A methionine sits on a strand of the bacterial CRISPR-associated endoribonuclease Cas2, flanked in sequence by two leucines, with a helix rich in lysine and arginine nearby. This surface is the target for a helical minibinder of 93 residues.

Target sequence: MRVFVFFDLPIDTAAQRKEYRLFRKYLVKEGYLMLQESVYAKLVVNDAQAGAAINRLRQHRPPSGLVQVLKVTEKQFATMEFITGARQSHDELDTLEGFVVL

Starting binder: SEEEARKEFLKYVKDGEHHLDGEGKEILKGIEKARLETEDKSAKKLYAILARLLVVVVRRVRKDGDDELLPYLYKQIRIDKAYIKEQALKRAQ

Computed backbone of the complex, before any changes:
């Protein structure tokens, strides 16, 4: 099971940009992994763990903006398809010397 | 096709490896080995997703200068990897 967090936070001011960075750092420290900009997912093994994670998120909510949560089954998560995605950094691709992936 | 997906996976991992330190590279190799060794189709997909998440998040963390987050990331990736294995073993029973 995964807890998905979707957020849309204002970034027009320095204070807003600081709150954005703090919230993202909080998510990473809580074991959320970034799927894409403003979409994070955390592995939870049951509903009790999901509820605890969401409750902590309510306690650390940013002062403004939109934050949404959705529980997703592991089976649904495994069906994730990358329709496009070879170009996550679409303007630049780094060359890896000597790396071999099997 | 599966071959096209494999080519995209390898390209994506190759592009992200420049941002990995020794620990990150070791974790990535372990995920790739686990993906190749498992016969469970869901586990293969989850390992591919997990490898992509490792390189995406490390790239972002390093770009932003937030290297203090790397231990949390690596800890969580290892937890996720172990969970994928456990679930695959349960399905095989």
């Amino acid at each position: 099971m995964r807890v998905f967090v979707f957020f849309d936070l204002p970034i027009d001011t320095a204070a807003q940009r600081k709150e954005y960075r703090l919230f993202r750092k909080y998510l990473v420290k809580e074991g959320y992994l970034m799927l894409q900009e403003s979409v994070y997912a955390k592995l939870v093994v049951n509903d009790a763990q999901a509820g605890a994670a969401i409750n902590r998120l309510r306690q650390h909510r940013p002062p403004s903006g939109l934050v949404q949560v959705l529980k997703v089954t592991e089976k649904q998560f495994a069906t994730m398809e990358f329709i496009t995605g070879a170009r996550q950094s679409h303007d630049e691709l780094d060359t890896l010397e000597g790396f071999v992936v099997l | 096709s599966e071959e096209e997906a494999r080519k995209e996976f390898l390209k994506y991992v190759k592009d992200g490896e420049h941002h990995l330190d020794g620990e990150g590279k070791e974790i990535l190799k372990g995920i790739e080995k686990a993906r190749l060794e498992t016969e469970d189709k869901s586990a293969k997909k989850l390992y591919a997703i997990l490898a992509r998440l490792l390189v995406v998040v490390v790239r972002r963390v390093r770009k932003d200068g937030d290297d203090e987050l790397l231990p949390y990331l690596y800890k969580q990736i290892r937890i996720d990897k172990a969970y994928i294995k456990e679930q695959a073993l349960k399905r095989a029973q």

All structures and outcomes here come from computational assessment of the interface, and none from laboratory measurement. Each step makes one or two swaps in the reference, meaning the best binder so far.

## Step 1: L73I

Q: What does L73I do in the binder's fourth helix?

A: The modelled interface improves. Leu73 only grazes target Leu33, whereas Ile73 rests against target Val28, and the binder shifts its position. The two side chains are equally large and nonpolar, so the gain probably comes from shape, as isoleucine branches closer to the backbone. The swap is kept.

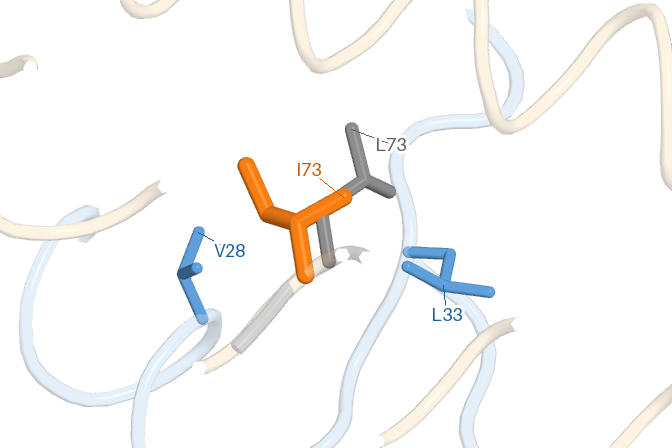
L73I is shown with the old side chain in gray, the new one in orange, and target Val28 and Leu33 in blue. Dashes in these pictures mark polar contacts in a single prediction; the text counts only contacts that most of the models share.

## Step 2: S42M+V56N

Q: How does the binder fare with S42M+V56N, both in its third helix?

A: It is expected to be a stronger binder, and becomes the reference. Ser42 hardly reaches target Ala78, while the longer Met42 lies against target Glu74, Lys75 and Ala78. Val56 only brushes target Met34 and Leu35, but the amide of Asn56 hydrogen-bonds to the backbone of both and also packs against Met34.

As the pose shifts, binder Phe9 meets target Leu93. Target Arg24 gains packing from binder Arg60, but loses its packing with binder Asp64 and its salt bridge to binder Asp66. Both the added packing and the backbone bonds plausibly help, and neither swap can be credited alone.

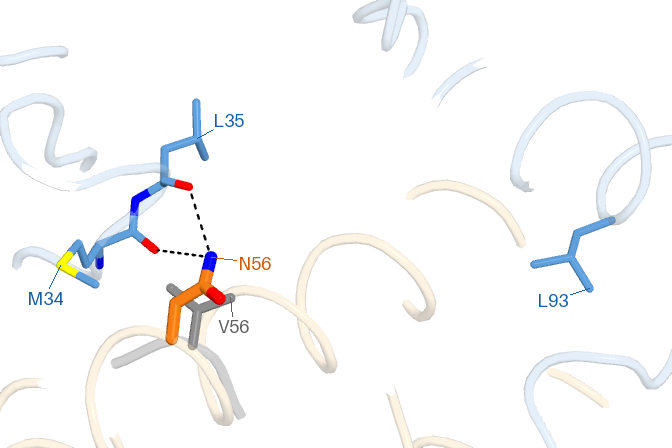
V56N is shown with target Met34, Leu35 and Leu93.

## Step 3: K45R

Q: What follows from K45R in the third helix?

A: Predicted affinity is about the same, so Lys45 stays. The lysine skims target Ala78, and arginine extends that light touch to target Thr79 and His90 without gripping any of them. Elsewhere, binder Glu32 gains contact with target Phe99, while binder Phe9 leaves target Leu93.

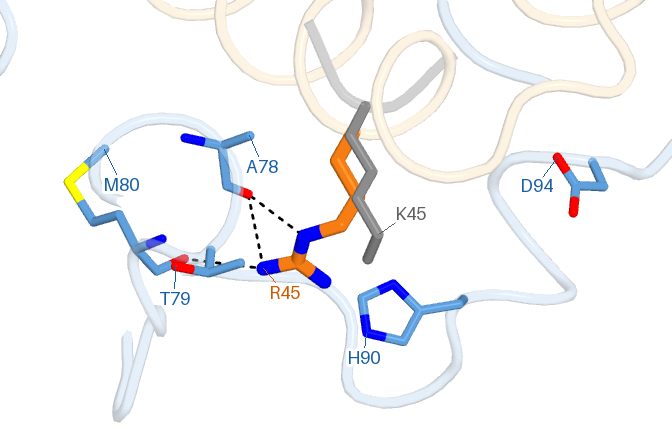
K45R appears beside target Ala78, Thr79 and His90.

## Step 4: E32H+R52Q

Q: What happens when E32H+R52Q replaces charged residues in the second and third helices?

A: The modelled interface holds level, and the reference stands. Glu32 has no consistent partner, while His32 packs against target Leu93. Arg52 lies on target Phe82, but the shorter Gln52 gives that up and merely brushes target Ser89. A gain may offset a loss, or both may matter little.

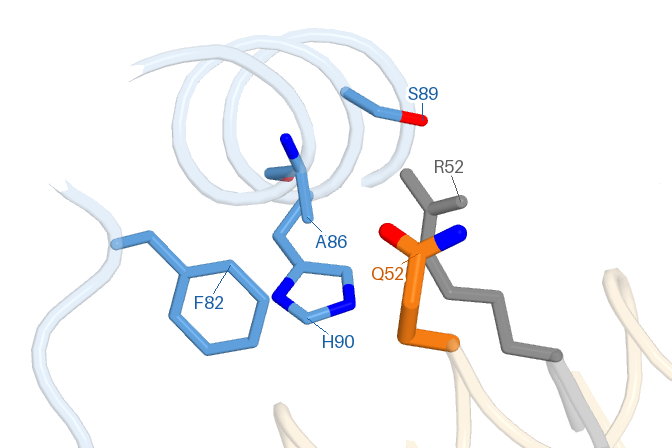
R52Q is drawn with target Phe82 and Ser89.

## Step 5: V57S

Q: How does V57S, a smaller and polar side chain in the third helix, affect the design?

A: Predicted affinity is higher, and Ser57 is carried forward. Val57 packs against target Met34, whereas the serine hydroxyl hydrogen-bonds to that residue's backbone. The binder resettles, bringing its Tyr72 onto target Val28. The likely explanation is that this target strand offers backbone groups that a small polar side chain can satisfy and valine cannot.

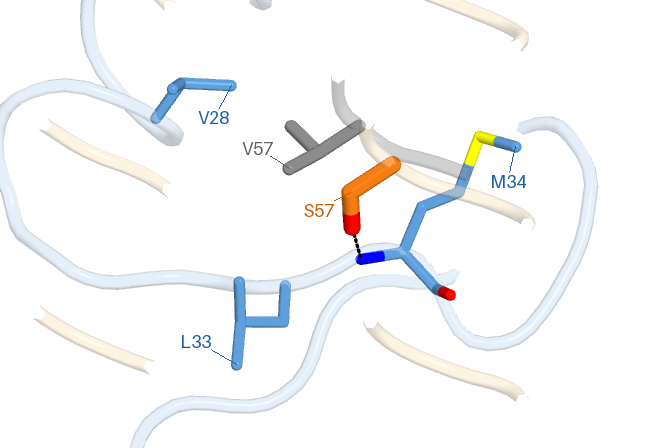
V57S is shown with target Val28, Leu33 and Met34.

## Step 6: R60K

Q: What is the effect of R60K, further along the same helix?

A: Expected binding hardly changes, and Arg60 remains. Both side chains pack against target Arg24 and Met34 and form a salt bridge with target Glu37. Lysine avoids the close approach of like charges at Arg24 and adds a hydrogen bond to target Tyr20. In the shifted pose, binder Asp64 and Asp66 gain contacts with Arg24, while binder Ile49 loses target Met80. Either long, positive side chain seems adequate.

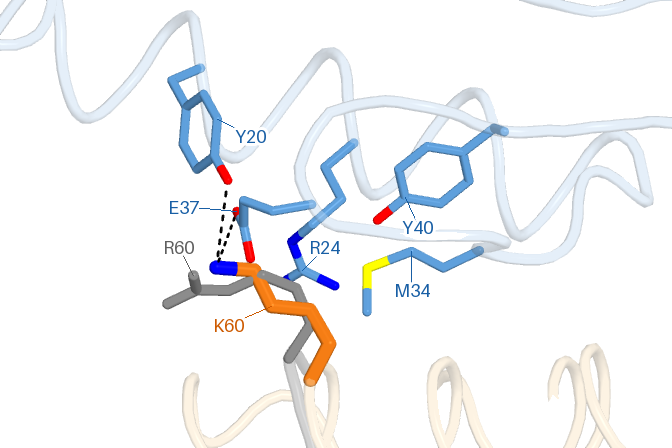
R60K appears among target Tyr20, Arg24, Met34 and Glu37.

## Step 7: D66S+L69F

Q: What does D66S+L69F do to the fourth helix and the loop before it?

A: The modelled interface deteriorates sharply, and both swaps are dropped. In the reference, Asp66 forms salt bridges with target Arg21 and Lys25, and Leu69 fits against target Lys25, Val28 and Lys29. The variant cannot be placed reliably, so its contacts are unknown. Serine removes a charge suited to this basic helix, and phenylalanine may crowd it; either or both could be responsible.

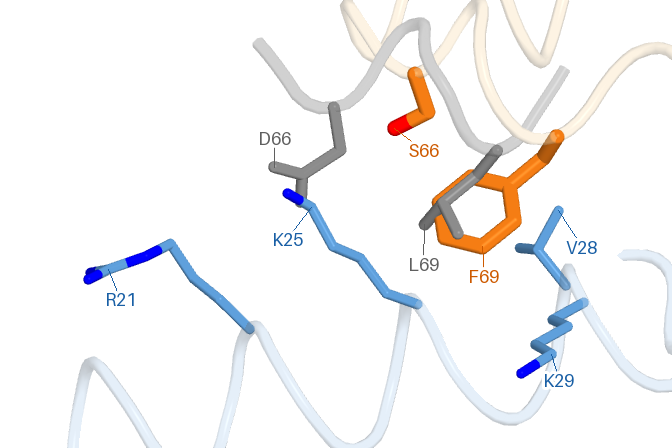
D66S+L69F is shown with target Arg21, Lys25, Val28 and Lys29.

## Step 8: I79W

Q: What comes of placing a large ring in the fourth helix with I79W?

A: Predicted affinity stays roughly where it was, and Ile79 is retained. Although the pose moves, tryptophan only grazes target Leu43, just as isoleucine does. The extra bulk apparently finds no surface to cover.

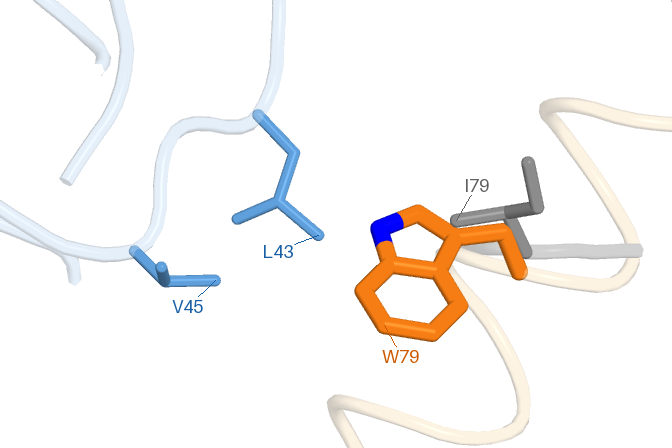
I79W is drawn near target Leu43 and Val45.

## Step 9: D80N

Q: How does the design respond to D80N, also in the fourth helix?

A: The modelled interface is about as good as before, so Asp80 stays. Its salt bridge with target Arg2 becomes a hydrogen bond from Asn80, and packing against target Leu43 survives a shift in pose. A polar partner for Arg2 appears sufficient, with or without a charge.

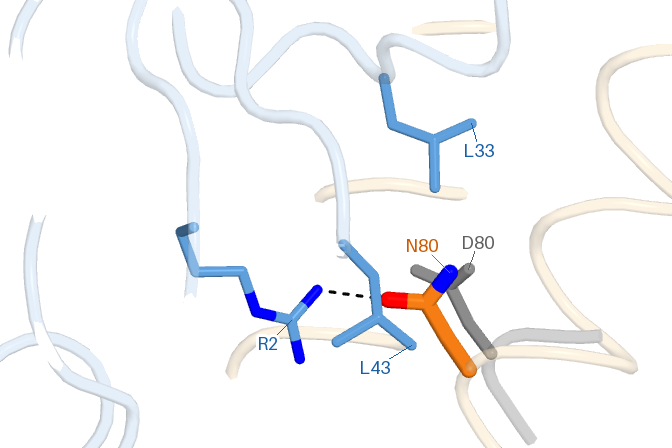
D80N is shown with target Arg2, Leu33 and Leu43.

## Step 10: E32K

Q: What does the charge reversal E32K do in the second helix?

A: The variant is expected to bind about equally well and is not adopted. Glu32 has no lasting contact, while Lys32 lies against target Leu93 in an adjusted pose. Neither that contact nor the sign of the charge seems to count for much.

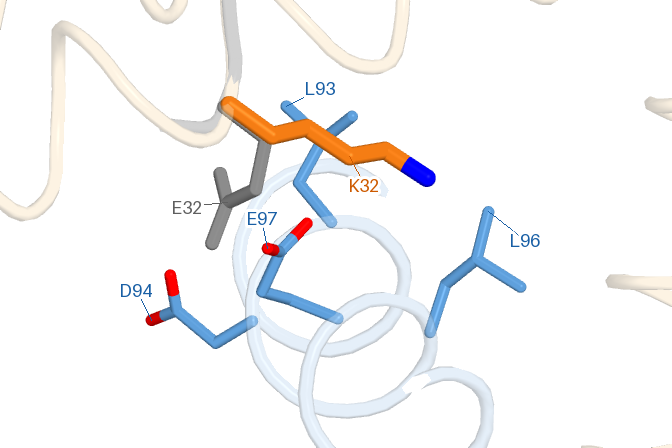
E32K appears with target Leu93, Asp94, Leu96 and Glu97.

## Step 11: E32Y

Q: And what about an aromatic side chain at that position, E32Y?

A: Predicted affinity is essentially unchanged, and Glu32 remains. Unlike glutamate, tyrosine packs against target Leu93, and in the shifted pose binder Arg35 hydrogen-bonds to that leucine's backbone. Histidine, lysine and tyrosine all reach Leu93 without a net benefit, which suggests that this contact is peripheral.

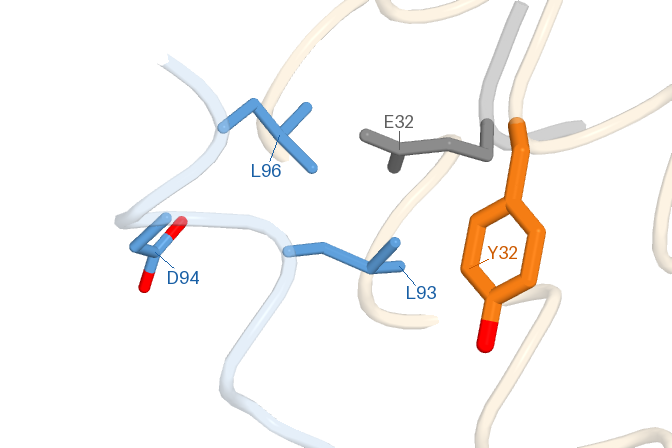
E32Y is drawn with target Leu93, Asp94 and Leu96.

## Step 12: K14D+L53M

Q: How does K14D+L53M, in the first and third helices, compare with the reference?

A: The modelled interface neither improves nor deteriorates appreciably, and neither swap is kept. Binder position 14 has no stable target contact in either form. Leu53 covers target Leu33 and Leu35, and the flexible Met53 adds target Met34 and Phe77. As the pose changes, binder Arg52 hydrogen-bonds to the backbone of target Gly85, but binder Ile49 loses target Ala78 and Met80. Contact seems to be redistributed with little net gain.

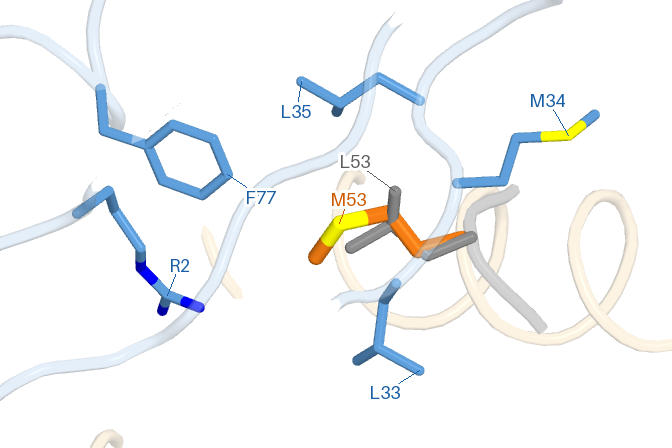
L53M is shown among target Leu33, Met34, Leu35 and Phe77.

## Step 13: I79F

Q: What results from I79F in the fourth helix?

A: Expected binding is much the same, leaving the reference in place. Phenylalanine packs against target Leu43, which isoleucine only skims, but the binder moves and its Ile49 loses target Met80. The two changes may cancel.

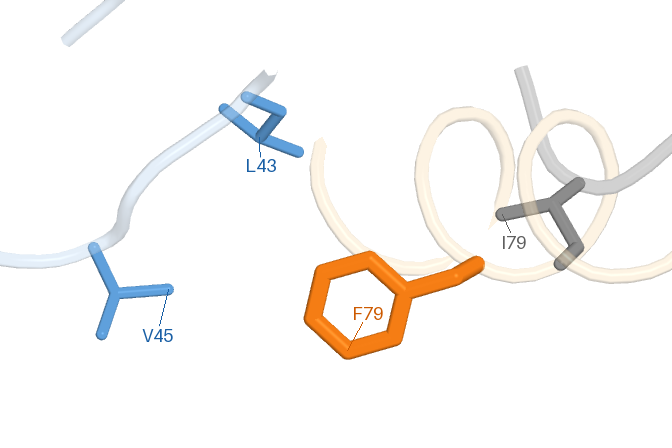
I79F appears beside target Leu43 and Val45.

## Step 14: K29F

Q: What does K29F, from charged to aromatic, do in the second helix?

A: Predicted affinity barely moves, so Lys29 stays. The pose shifts, but neither side chain keeps a steady hold on the target, so the ring presumably has nothing there to bury itself against.

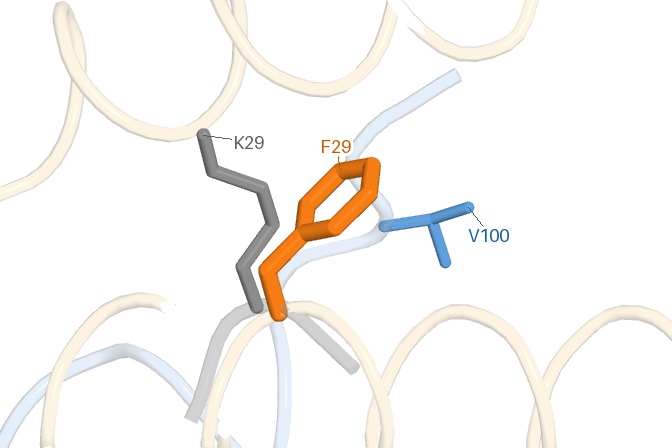
K29F is drawn with target Val100.

## Step 15: R6E+I73W

Q: How does the binder fare with R6E+I73W, in its first and fourth helices?

A: It is expected to be a far weaker binder, and the pair is discarded. In the reference, Arg6 has no regular target partner and Ile73 sits against target Val28. No dependable arrangement emerges for the variant. Tryptophan may be too large for the space by Val28, although an effect of the charge reversal cannot be excluded.

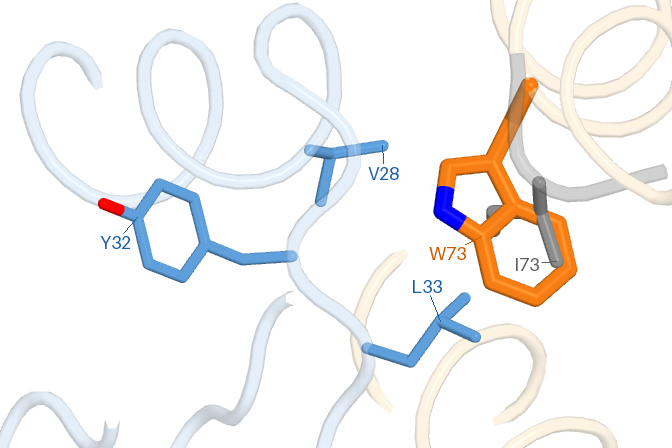
I73W is laid onto the reference's pose, with target Val28, Tyr32 and Leu33.

## Step 16: Y83I

Q: What is the effect of Y83I, late in the fourth helix?

A: The modelled interface is comparable, and Tyr83 is retained. Isoleucine keeps the tyrosine's packing against target Leu43 and Val45 but not target Glu74. With the pose altered, binder Leu28 meets target Leu96, while binder Ile49, Asp64 and Tyr72 lose contacts with target Met80, Arg21 and Val28, respectively. Nonpolar cover seems enough at position 83, even without a ring.

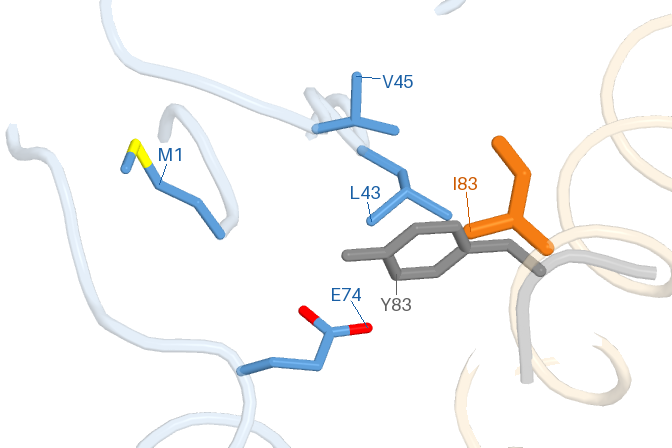
Y83I is shown with target Met1, Leu43, Val45 and Glu74.

## Step 17: A48R

Q: What happens when A48R adds a long, charged side chain to the third helix?

A: There is little change in predicted affinity, and Ala48 stays. The binder shifts, yet arginine, like alanine, finds no persistent partner on the target.

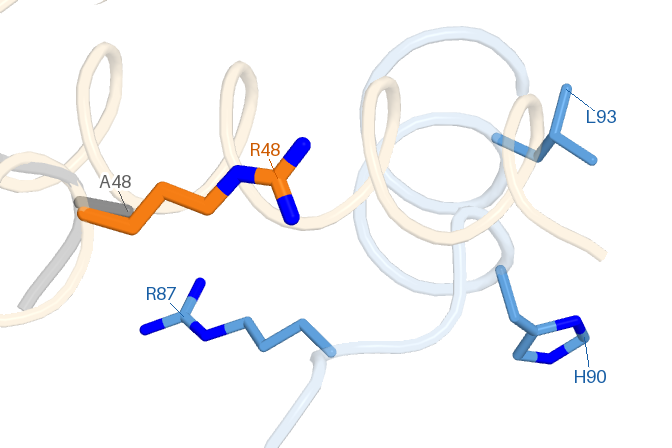
A48R appears with target Arg87, His90 and Leu93.

## Step 18: I73Y+Y83F

Q: What does I73Y+Y83F do in the fourth helix?

A: Predicted affinity is lower, so the reference stands. Tyr73 keeps the isoleucine's contact with target Val28 and adds target Leu33. Phe83 holds target Leu43 and Glu74 but loses Val45. The pose shifts, and binder Asp66 gains a salt bridge with target Arg24, while binder Asn56 and Tyr72 stop packing against target Met34 and Val28, respectively. Since position 83 tolerates isoleucine, a ring at 73 displacing its neighbours is the likelier cause, though neither swap is tested alone.

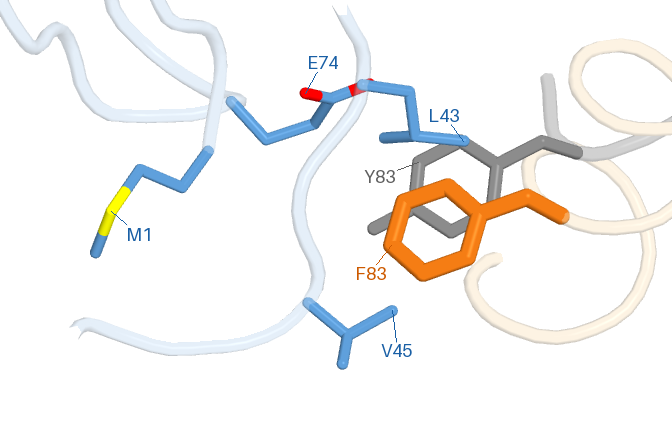
Y83F is drawn with target Met1, Leu43, Val45 and Glu74.

## Step 19: N56V+D66W

Q: What follows from N56V+D66W, in the third helix and the loop after it?

A: The modelled interface deteriorates greatly, and neither swap is kept. The variant has no trustworthy placement from which to read contacts. Valine cannot make the hydrogen bond from Asn56 to the backbone of target Leu35, and tryptophan cannot replace the salt bridges from Asp66 to target Arg21 and Lys25. The starting binder docks with Val56, which casts suspicion on Trp66, but both swaps may contribute.

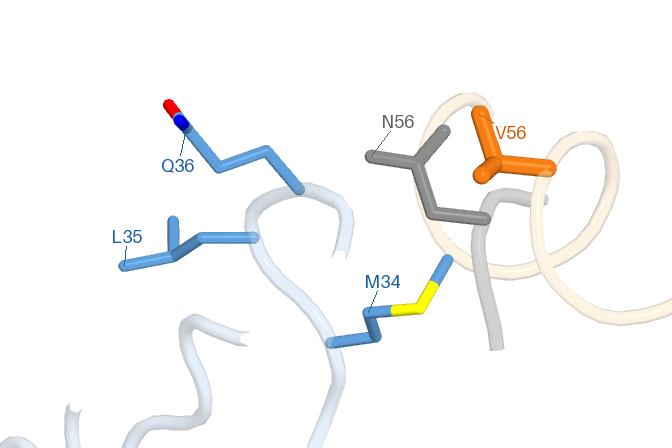
N56V is laid onto the reference's pose, with target Met34, Leu35 and Gln36.

## What the predictions favor

The best design overall is the reference from step 5. It carries S42M+V56N+V57S+L73I, has a confidently modelled interface, and is expected to be a far stronger binder than the start.

Final binder: SEEEARKEFLKYVKDGEHHLDGEGKEILKGIEKARLETEDKMAKKLYAILARLLVNSVRRVRKDGDDELLPYIYKQIRIDKAYIKEQALKRAQ

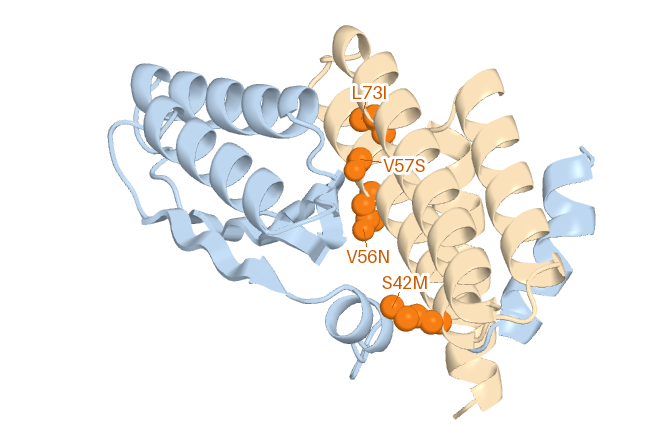
The final complex shows the target in pale blue and the binder in pale orange, with side chains that differ from the start as orange spheres.

Along the target strand bearing Met34 and Leu35, the predictions favor compact polar side chains that hydrogen-bond to the backbone: Ser57, tested alone, and Asn56, which arrives together with Met42. Nonpolar packing surrounds them. Binder Leu53 and Ile77 cover target Leu33, binder Leu69, Tyr72 and Ile73 gather around target Val28, and binder Met42, Leu46 and Ile49 line the target helix bearing Phe77 and Ala78.

The target's basic helix, with Arg21, Arg24 and Lys25, is matched by acidic binder residues at 64, 66 and 68. Target Glu37 accepts arginine or lysine at binder position 60, target Arg2 accepts aspartate or asparagine at 80, and target Leu43 and Val45 accept tyrosine or isoleucine at 83.

Swaps at binder positions 14, 29, 32, 45, 48 and 79 offer little predicted gain. On the evidence of paired swaps, the predictions favor keeping Asp66 and avoiding bulky aromatic rings at 69 and 73.